# Mutating an antibody Fv against the RCK domain of RB4869

The target was the RCK C-terminal domain of the uncharacterized transporter RB4869 from Rhodopirellula baltica.

Target sequence: GQSSAEIAESNSIGRRVVRIANPVVSGKRPSDIVAFADSPCQMSRVQREGRWRPTPPDYQFEIGDDVMLVGGASEIRRVSETLGE

Starting Fv, with heavy chain (HC) and light chain (LC) each numbered sequentially: VH: QVQLQQSGTELKKPGASVKISCKATGYTFKDDIMEWIKQRPGHGLEWIGEILLGRGLTNYNENFKGKATFTANTSSNTVYMQLSSLTSEDSAVYYCARGPFFTELGYWGQGTLVTVSA VL: DIVMTQSQKFMSTSVGDRVSVTCKASQNINGFLAWYQEKPGQSPKTLIYSASTRYSGVPDRFTGSASGTDFTLTITNVQSEDLAEYFCQQYLGDSSTFGGGTKLEIK

Computed backbone of the complex, before any changes:
């Protein structure tokens, strides 16, 4: 079973910057990607060409973008693997 | 337009607890982060922690673990912070705040003054 | 925890001047830094996020910049209404922290 510290960490908000590298997602919206659609992980920001911006509603993945993922640790890990971390 | 309305001034005695509310209007309150900040004269701003709304996930500044507890009622677009075992060091203005982008504090409540005195 | 240091607690300037408020992070924060303005009697207001992006409605005379872990808020053509305390905040990790603040006086 989990200790009190482990339970607290599993309830924590995680944040991770991920570089988009998987060509399978290129040109698609987050809603088009099954791993993203099934995950409560949110994408709060995107960086392209050195500038961080809020993720626009119509964002389409582009190889080389960085994105900030926000959510639980397991969701972040799963989505990161899909995006090509 | 997003607005955060906080509950009013609290006068408390040492050892008591207080629960501050923060009601959001102007958008649907789901899957966003609400943050809490403490301000005392001469101490600047202290980040207390955050809650990811709808999920119940929280992060607390280590200095406030055991002191502050966040809860939320998503149907009423309201978050709460409870401060326990109050001491004079808890006398401060407390802000709730959120950004349209999760982690920058773009919208601040008006602040809630808590005074703890014997 | 990531410590944010604003080494100057007070600064004094004149209308029309250029002034720079500095903030240093104790480790790399990937540009996840915001600047806030707190005028007397008012709640803080966001000026800059992501180190250099102006928040909606913020005048062009406020500019954020970064070099490594050193962050700067530059105010050009200072106006009397810029009398305020300025705070930086890092928001990279699981825990966010603020700098100690810099009070700007206008002569």
């Amino acid at each position: 079973g989990q200790s009190s510290a482990e339970i607290a960490e599993s309830n924590s908000i995680g944040r991770r910057v991920v570089r988009i590298a998987n060509p399978v997602v290129s040109g698609k919206r987050p809603s088009d990607i099954v791993a993203f659609a099934d995950s409560p992980c949110q994408m709060s920001r995107v960086q392209r060409e050195g500038r961080w911006r809020p993720t626009p509603p119509d964002y389409q993945f582009e190889i080389g973008d960085d994105v900030m993922l926000v959510g639980g640790a397991s969701e972040i890990r799963r989505v990161s693997e899909t995006l090509g971390e | 337009q997003v607005q955060l309305q906080q509950s009013g001034t609290e006068l408390k005695k040492p050892g008591a607890s207080v629960k501050i509310s923060c009601k959001a209007t102007g958008y649907t309150f789901k899957d966003d982060i609400m943050e809490w900040i403490k301000q005392r004269p001469g101490h600047g701003l202290e980040w207390i922690g955050e809650i990811l709304l709808g999920r119940g996930l929280t992060n607390y500044n280590e200095n406030f673990k055991g002191k502050a507890t966040f809860t939320a009622n998503t149907s009423s677009n309201t978050v709460y912070m409870q401060l326990s075992s109050l001491t004079s060091e808890d006398s401060a203005v407390y802000y709730c705040a959120r950004g349209p982008f999760f982690t920058e504090l773009g919208y601040w409540g008006q602040g809630t003054l808590v005074t703890v005195s014997a | 925890d990531i410590v944010m240091t604003q080494s100057q607690k007070f600064m004094s300037t004149s209308v029309g001047d250029r002034v720079s408020v500095t903030c240093k992070a104790s480790q790399n924060i990937n540009g996840f830094l915001a600047w806030y303005q707190e005028k007397p009697g008012q709640s803080p207001k966001t000026l800059i996020y992501s180190a250099s992006t102006r928040y909606s409605g913020v005048p062009d005379r406020f500019t954020g910049s970064a070099s490594g872990t050193d962050f700067t808020l530059t105010i050009t053509n200072v106006q009397s209404e810029d009398l305020a305390e300025y705070f930086c905040q890092q928001y990279l990790g699981d825990s966010s922290t603020f700098g100690g603040g810099t009070k700007l006086e206008i002569k």

All structures and binding outcomes here were computed predictions, not measurements.

## LC Y91R + L92S + D94Y

These CDR-L3 residues all grazed target R15, with LC Y91 also near R45, LC L92 near M68, and LC D94 near I13 and G14. The variant came out behind the starting design in the prediction. It had no reliable pose, but adding an arginine and removing an acid beside target arginines may have been electrostatically unfavorable.

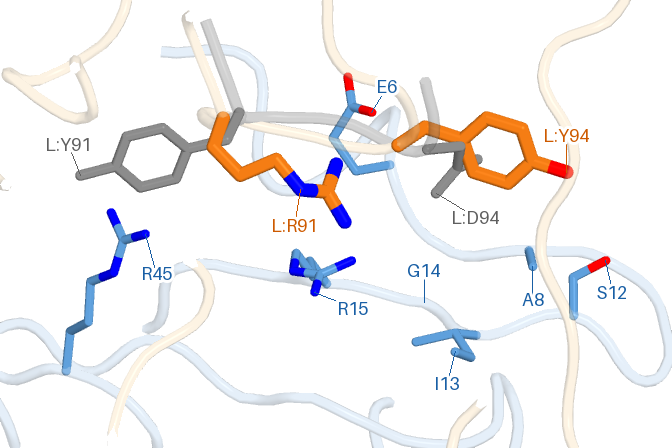
LC D94Y and Y91R near target I13, R15 and R45, with old side chains gray, new ones orange and target residues blue. Here and below, any dashes link polar atoms that lie close in one sampled model; the description keeps to bonds found in a majority of the models.

## HC I33K

HC I33, in CDR-H1, lightly touched target R15 and V70. Lysine there was expected to hurt. Its placement was uncertain, though a positive charge would plausibly sit poorly between an arginine and a valine.

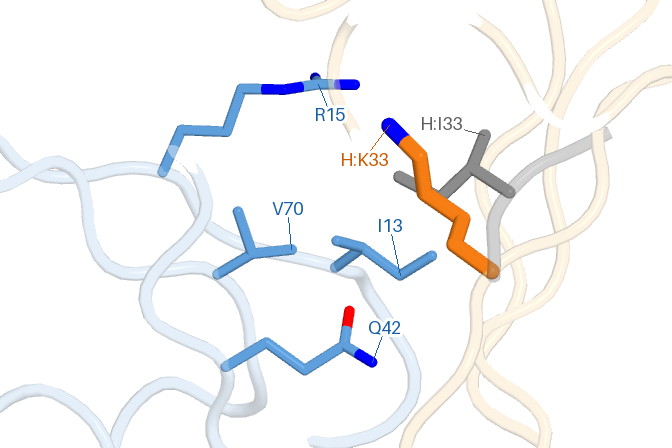
HC I33K beside target R15 and V70.

## HC I33Y + F101P + L105I

HC I33 lay near target R15 and V70. In CDR-H3, HC F101 rested on target P54 and hydrogen-bonded to R45 through its backbone, while HC L105 had no consistent partner. The prediction put this combination behind, without a dependable structure. Proline may have distorted the backbone that met target R45, but its effect was not isolated.

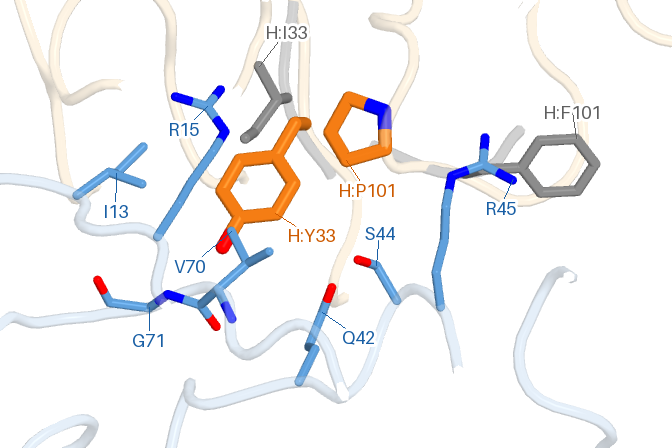
HC F101P and I33Y with target R15, R45 and V70.

## HC T58L + N59D + F102Y

In CDR-H2, HC T58 made a backbone-to-backbone hydrogen bond with target N11, and HC N59 lay against I13 and bonded to its backbone. HC F102 covered target Q42, S44 and V70. Together the mutations were expected to hurt. No clear pose emerged, although aspartate lacks the side-chain donor that HC N59 may have used.

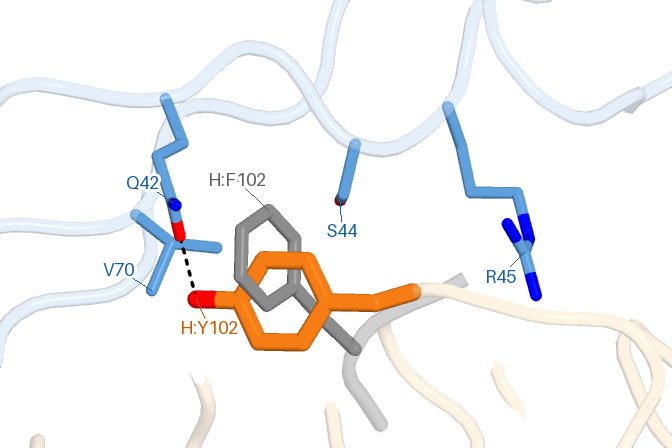
HC F102Y facing target Q42, S44 and V70.

## HC I33F + F101W + LC F32Q

LC F32, in CDR-L1, nestled against target R45, W52 and M68; HC I33 skirted R15 and V70, and HC F101 met R45 and P54. This variant fell behind in the prediction and could not be placed reliably. Losing the light-chain ring from that patch was one possible cause.

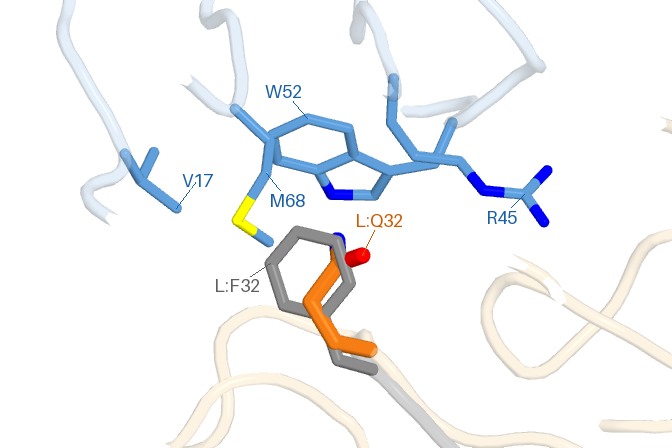
LC F32Q among target R45, W52 and M68.

## HC I33F + F101H + LC F32Y

The same positions, spanning the target from V70 to W52, were mutated with a ring retained at each. The result was expected to hurt, and no trustworthy contacts explained why. Keeping LC 32 aromatic was not enough in this combination.

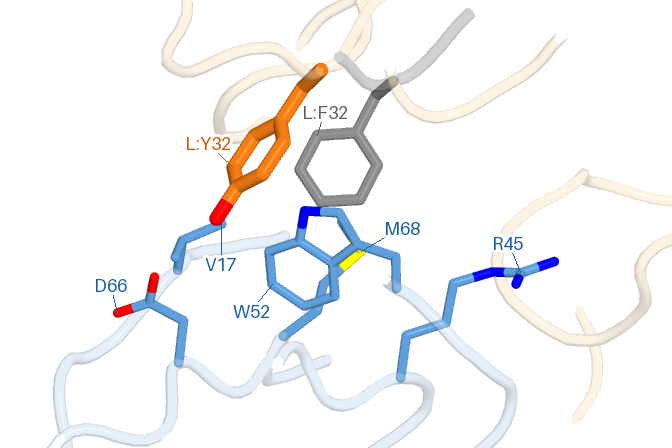
LC F32Y near target R45, W52 and M68.

## HC E50D + E104A + LC T53R

HC E50 leaned on target I13 and formed a salt bridge with R15, HC E104 formed one with R45, and LC T53 brushed W52. The variant came out far behind in the prediction. Its pose was unresolved, but shortening one acid, deleting another and adding a positive charge probably undermined pairing with the target's arginines.

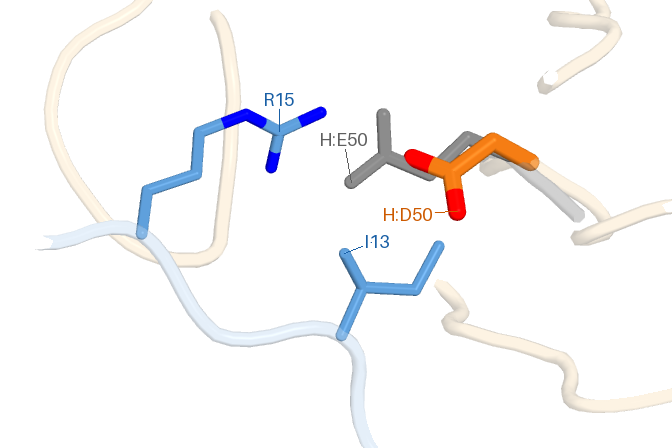
HC E50D, overlaid on the earlier design's pose, with target I13 and R15.

## HC L57Y + F101Q + LC Y91D

HC L57 sat against target N11 and I13, HC F101 engaged R45 and P54, and LC Y91 grazed R15 and R45. Replacing all three was expected to hurt. Without a credible pose or separate mutations, none could be singled out.

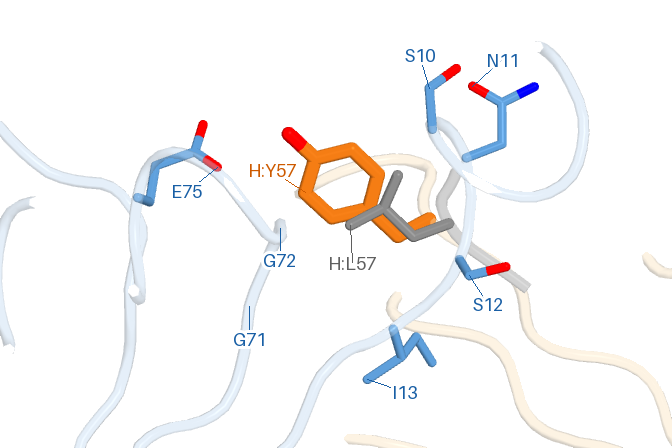
HC L57Y, overlaid on the earlier design's pose, near target N11, S12 and I13.

## LC S50D

LC S50, in CDR-L2, made only glancing contact with target R45 and W52. Aspartate came out ahead in the prediction, and this variant replaced the starting Fv as the best design so far. LC D50 lay against target R45 and formed a salt bridge with it. As the sole mutation it earned the credit, most likely through that charge pairing.

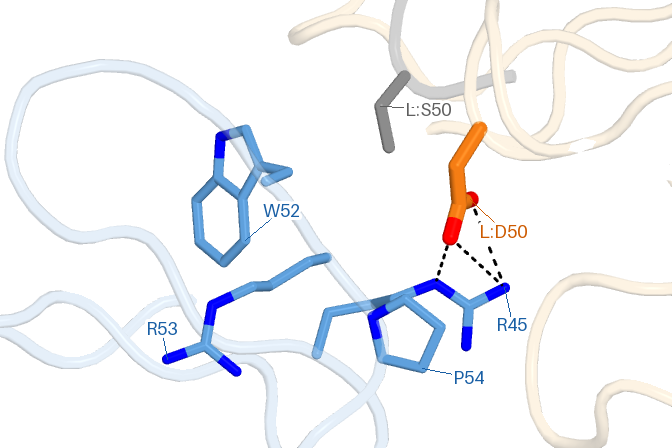
LC S50D beside target R45 and W52.

## HC L57Y + LC N30E + D50S

In the best design so far, HC L57 contacted target N11, LC N30 rested on W52, and LC D50 paired with R45. These mutations were expected to hurt badly. No convincing pose resulted; giving up the new salt bridge probably contributed, though the other mutations may have added to the loss.

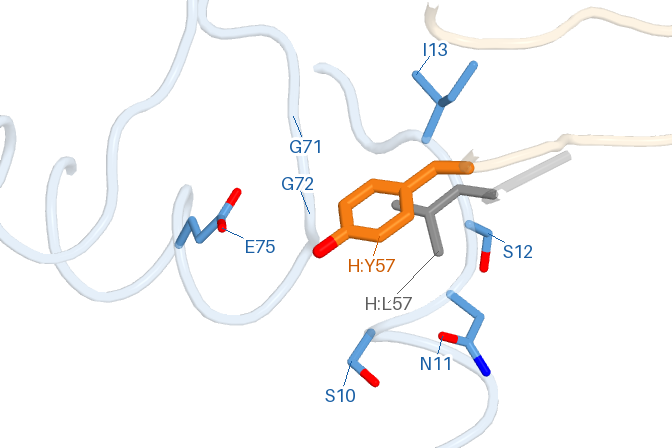
HC L57Y with target N11, S12 and I13.

## HC T58Q + F101L + LC G93T

All three residues made backbone hydrogen bonds: HC T58 to target N11, HC F101 to R45, and LC G93 to R15. The HC F101 ring also lay against target R15. The prediction placed the variant ahead, so these mutations were carried forward with LC D50.

Both heavy-chain bonds survived, and HC L101 reached target S44 and V70 as well as R15, whereas LC T93 only skimmed R15. A closer fit of leucine may have outweighed the lost light-chain bond, but no variant tested it alone.

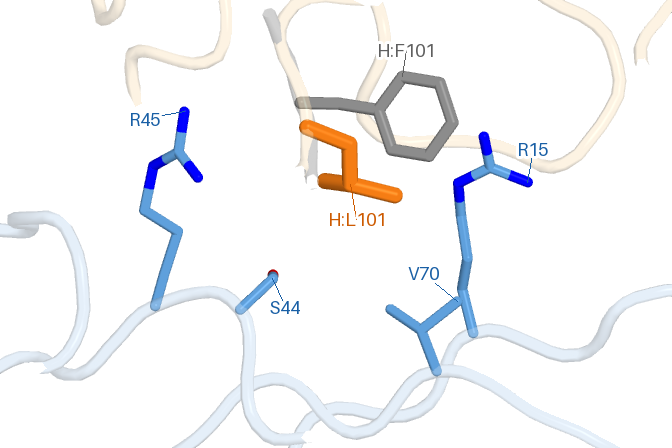
HC F101L among target R15, S44, R45 and V70.

## LC N30S + Y91H + T93V

Each had only light contacts: LC N30 with target V17 and W52, LC Y91 with R15 and R45, and LC T93 with R15. The variant came out behind the best design so far in the prediction. LC S30 gained a backbone hydrogen bond to target W52, but LC H91 no longer reached R45, and HC D31 lost its packing against Q42. Those losses perhaps outweighed the new bond.

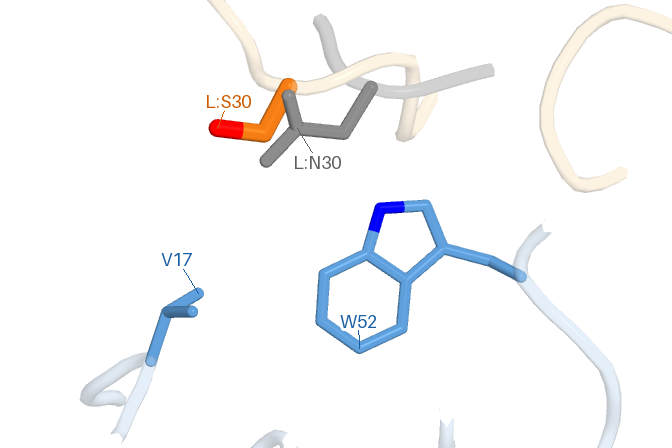
LC N30S next to target V17 and W52.

## HC L57P + N59Y + F102L

HC L57 lay on target N11 and I13, HC N59 held I13 by packing and a hydrogen bond, and HC F102 covered Q42, S44 and V70. This set was expected to hurt greatly.

HC P57 still contacted target N11 through I13, but HC Y59 lost the hydrogen bond and most of its contact, and HC L102 missed S44. HC D31 traded packing on target Q42 for a backbone hydrogen bond, and LC D94 gained a bond to the R15 backbone. These apparently could not compensate for the looser fit of the heavy-chain loops.

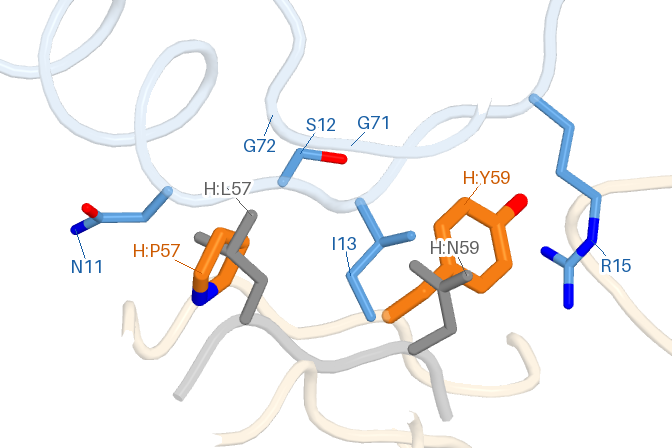
HC L57P and N59Y along target N11, S12 and I13.

## HC L101Q + LC G31Q + L92F

HC L101 contacted target R15, S44 and V70 and bonded to R45; LC G31 had no stable partner, and LC L92 brushed R15 and M68. The combination was expected to help and became the best design so far.

HC Q101 kept the R45 bond and the packing against target S44 and V70, while adding hydrogen bonds to R15 and S44. Its amide seemed suited to this partly polar site, although the same residue had appeared in a losing variant with HC L57Y + LC Y91D. LC Q31 lay against target W52 and bonded to the backbones of G50 and W52, and LC F92 covered hydrophobic V17 and M68. Elsewhere, LC D94 gained a salt bridge to target R15 and HC L57 reached S12. Any of the three mutations could have contributed.

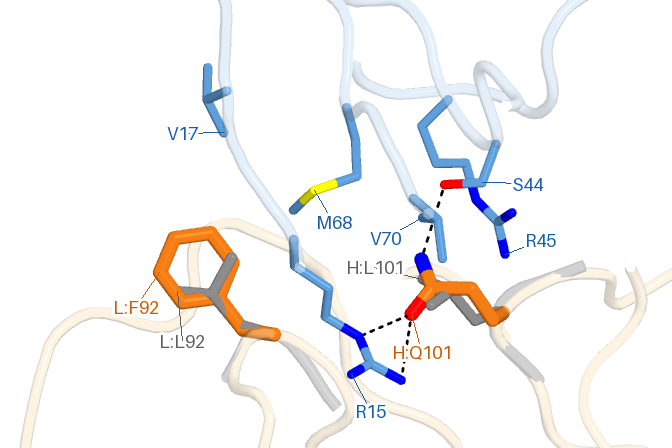
HC L101Q and LC L92F with target R15, V17, S44, M68 and V70.

## HC Q58T + Q101F + LC T93G

These reversions replaced HC Q58, backbone-bonded to target N11; HC Q101, bonded to R15, S44 and R45; and LC T93, which grazed R15. The variant landed far behind in the prediction.

HC F101 leaned on target R15 and kept its backbone bond but lost the side-chain hydrogen bonds. HC T58 lost the N11 bond, and LC G93 did not recover its original bond. HC L57 also left target I13, and LC Q31 lost its bond to G50, suggesting a disturbance that spread across both chains.

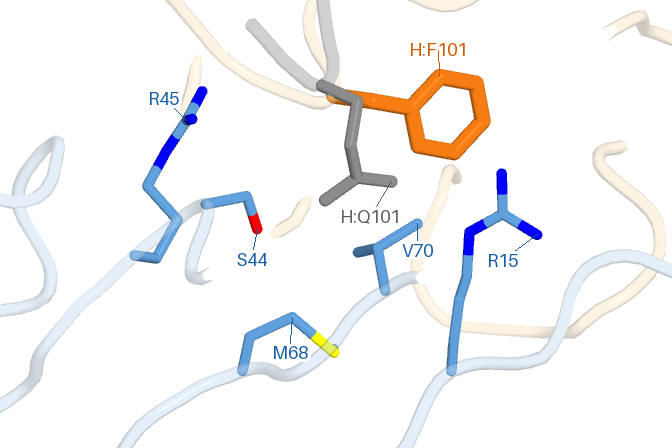
HC Q101F near target R15, S44, R45 and V70.

## What the predictions favored

The best design overall carried HC T58Q + F101Q and LC G31Q + S50D + L92F + G93T. It came out far ahead of the start in the prediction, with a confidently modelled interface.

Final sequence: VH: QVQLQQSGTELKKPGASVKISCKATGYTFKDDIMEWIKQRPGHGLEWIGEILLGRGLQNYNENFKGKATFTANTSSNTVYMQLSSLTSEDSAVYYCARGPQFTELGYWGQGTLVTVSA VL: DIVMTQSQKFMSTSVGDRVSVTCKASQNINQFLAWYQEKPGQSPKTLIYDASTRYSGVPDRFTGSASGTDFTLTITNVQSEDLAEYFCQQYFTDSSTFGGGTKLEIK

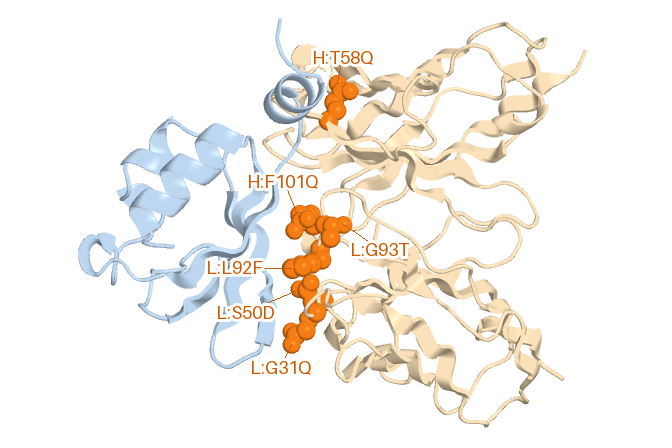
The final complex, with the target pale blue, the binder pale orange and side chains that differ from the start as orange spheres.

The predictions favored acids around the target's arginines: HC E50 and LC D94 at R15, and LC D50 at R45, the only gain traced to a single mutation. Between those arginines, the best design used glutamine at HC 101 for both packing and hydrogen bonding. Aromatic LC F32 and F92, with the amide of LC Q31, covered target W52, M68 and V17, while HC F102 covered Q42 and S44. CDR-H2 held target N11 through I13 using HC L52, L57, N59 and the backbone of residue 58, and HC R55 paired with target E75.

The predictions disfavored lysine at HC 33 and combinations that added positive charge or removed acids near target R15 and R45. Sets that put proline in the contact loops or replaced HC L57, N59, F102 or LC F32 also fell behind, though those mutations were never tested alone.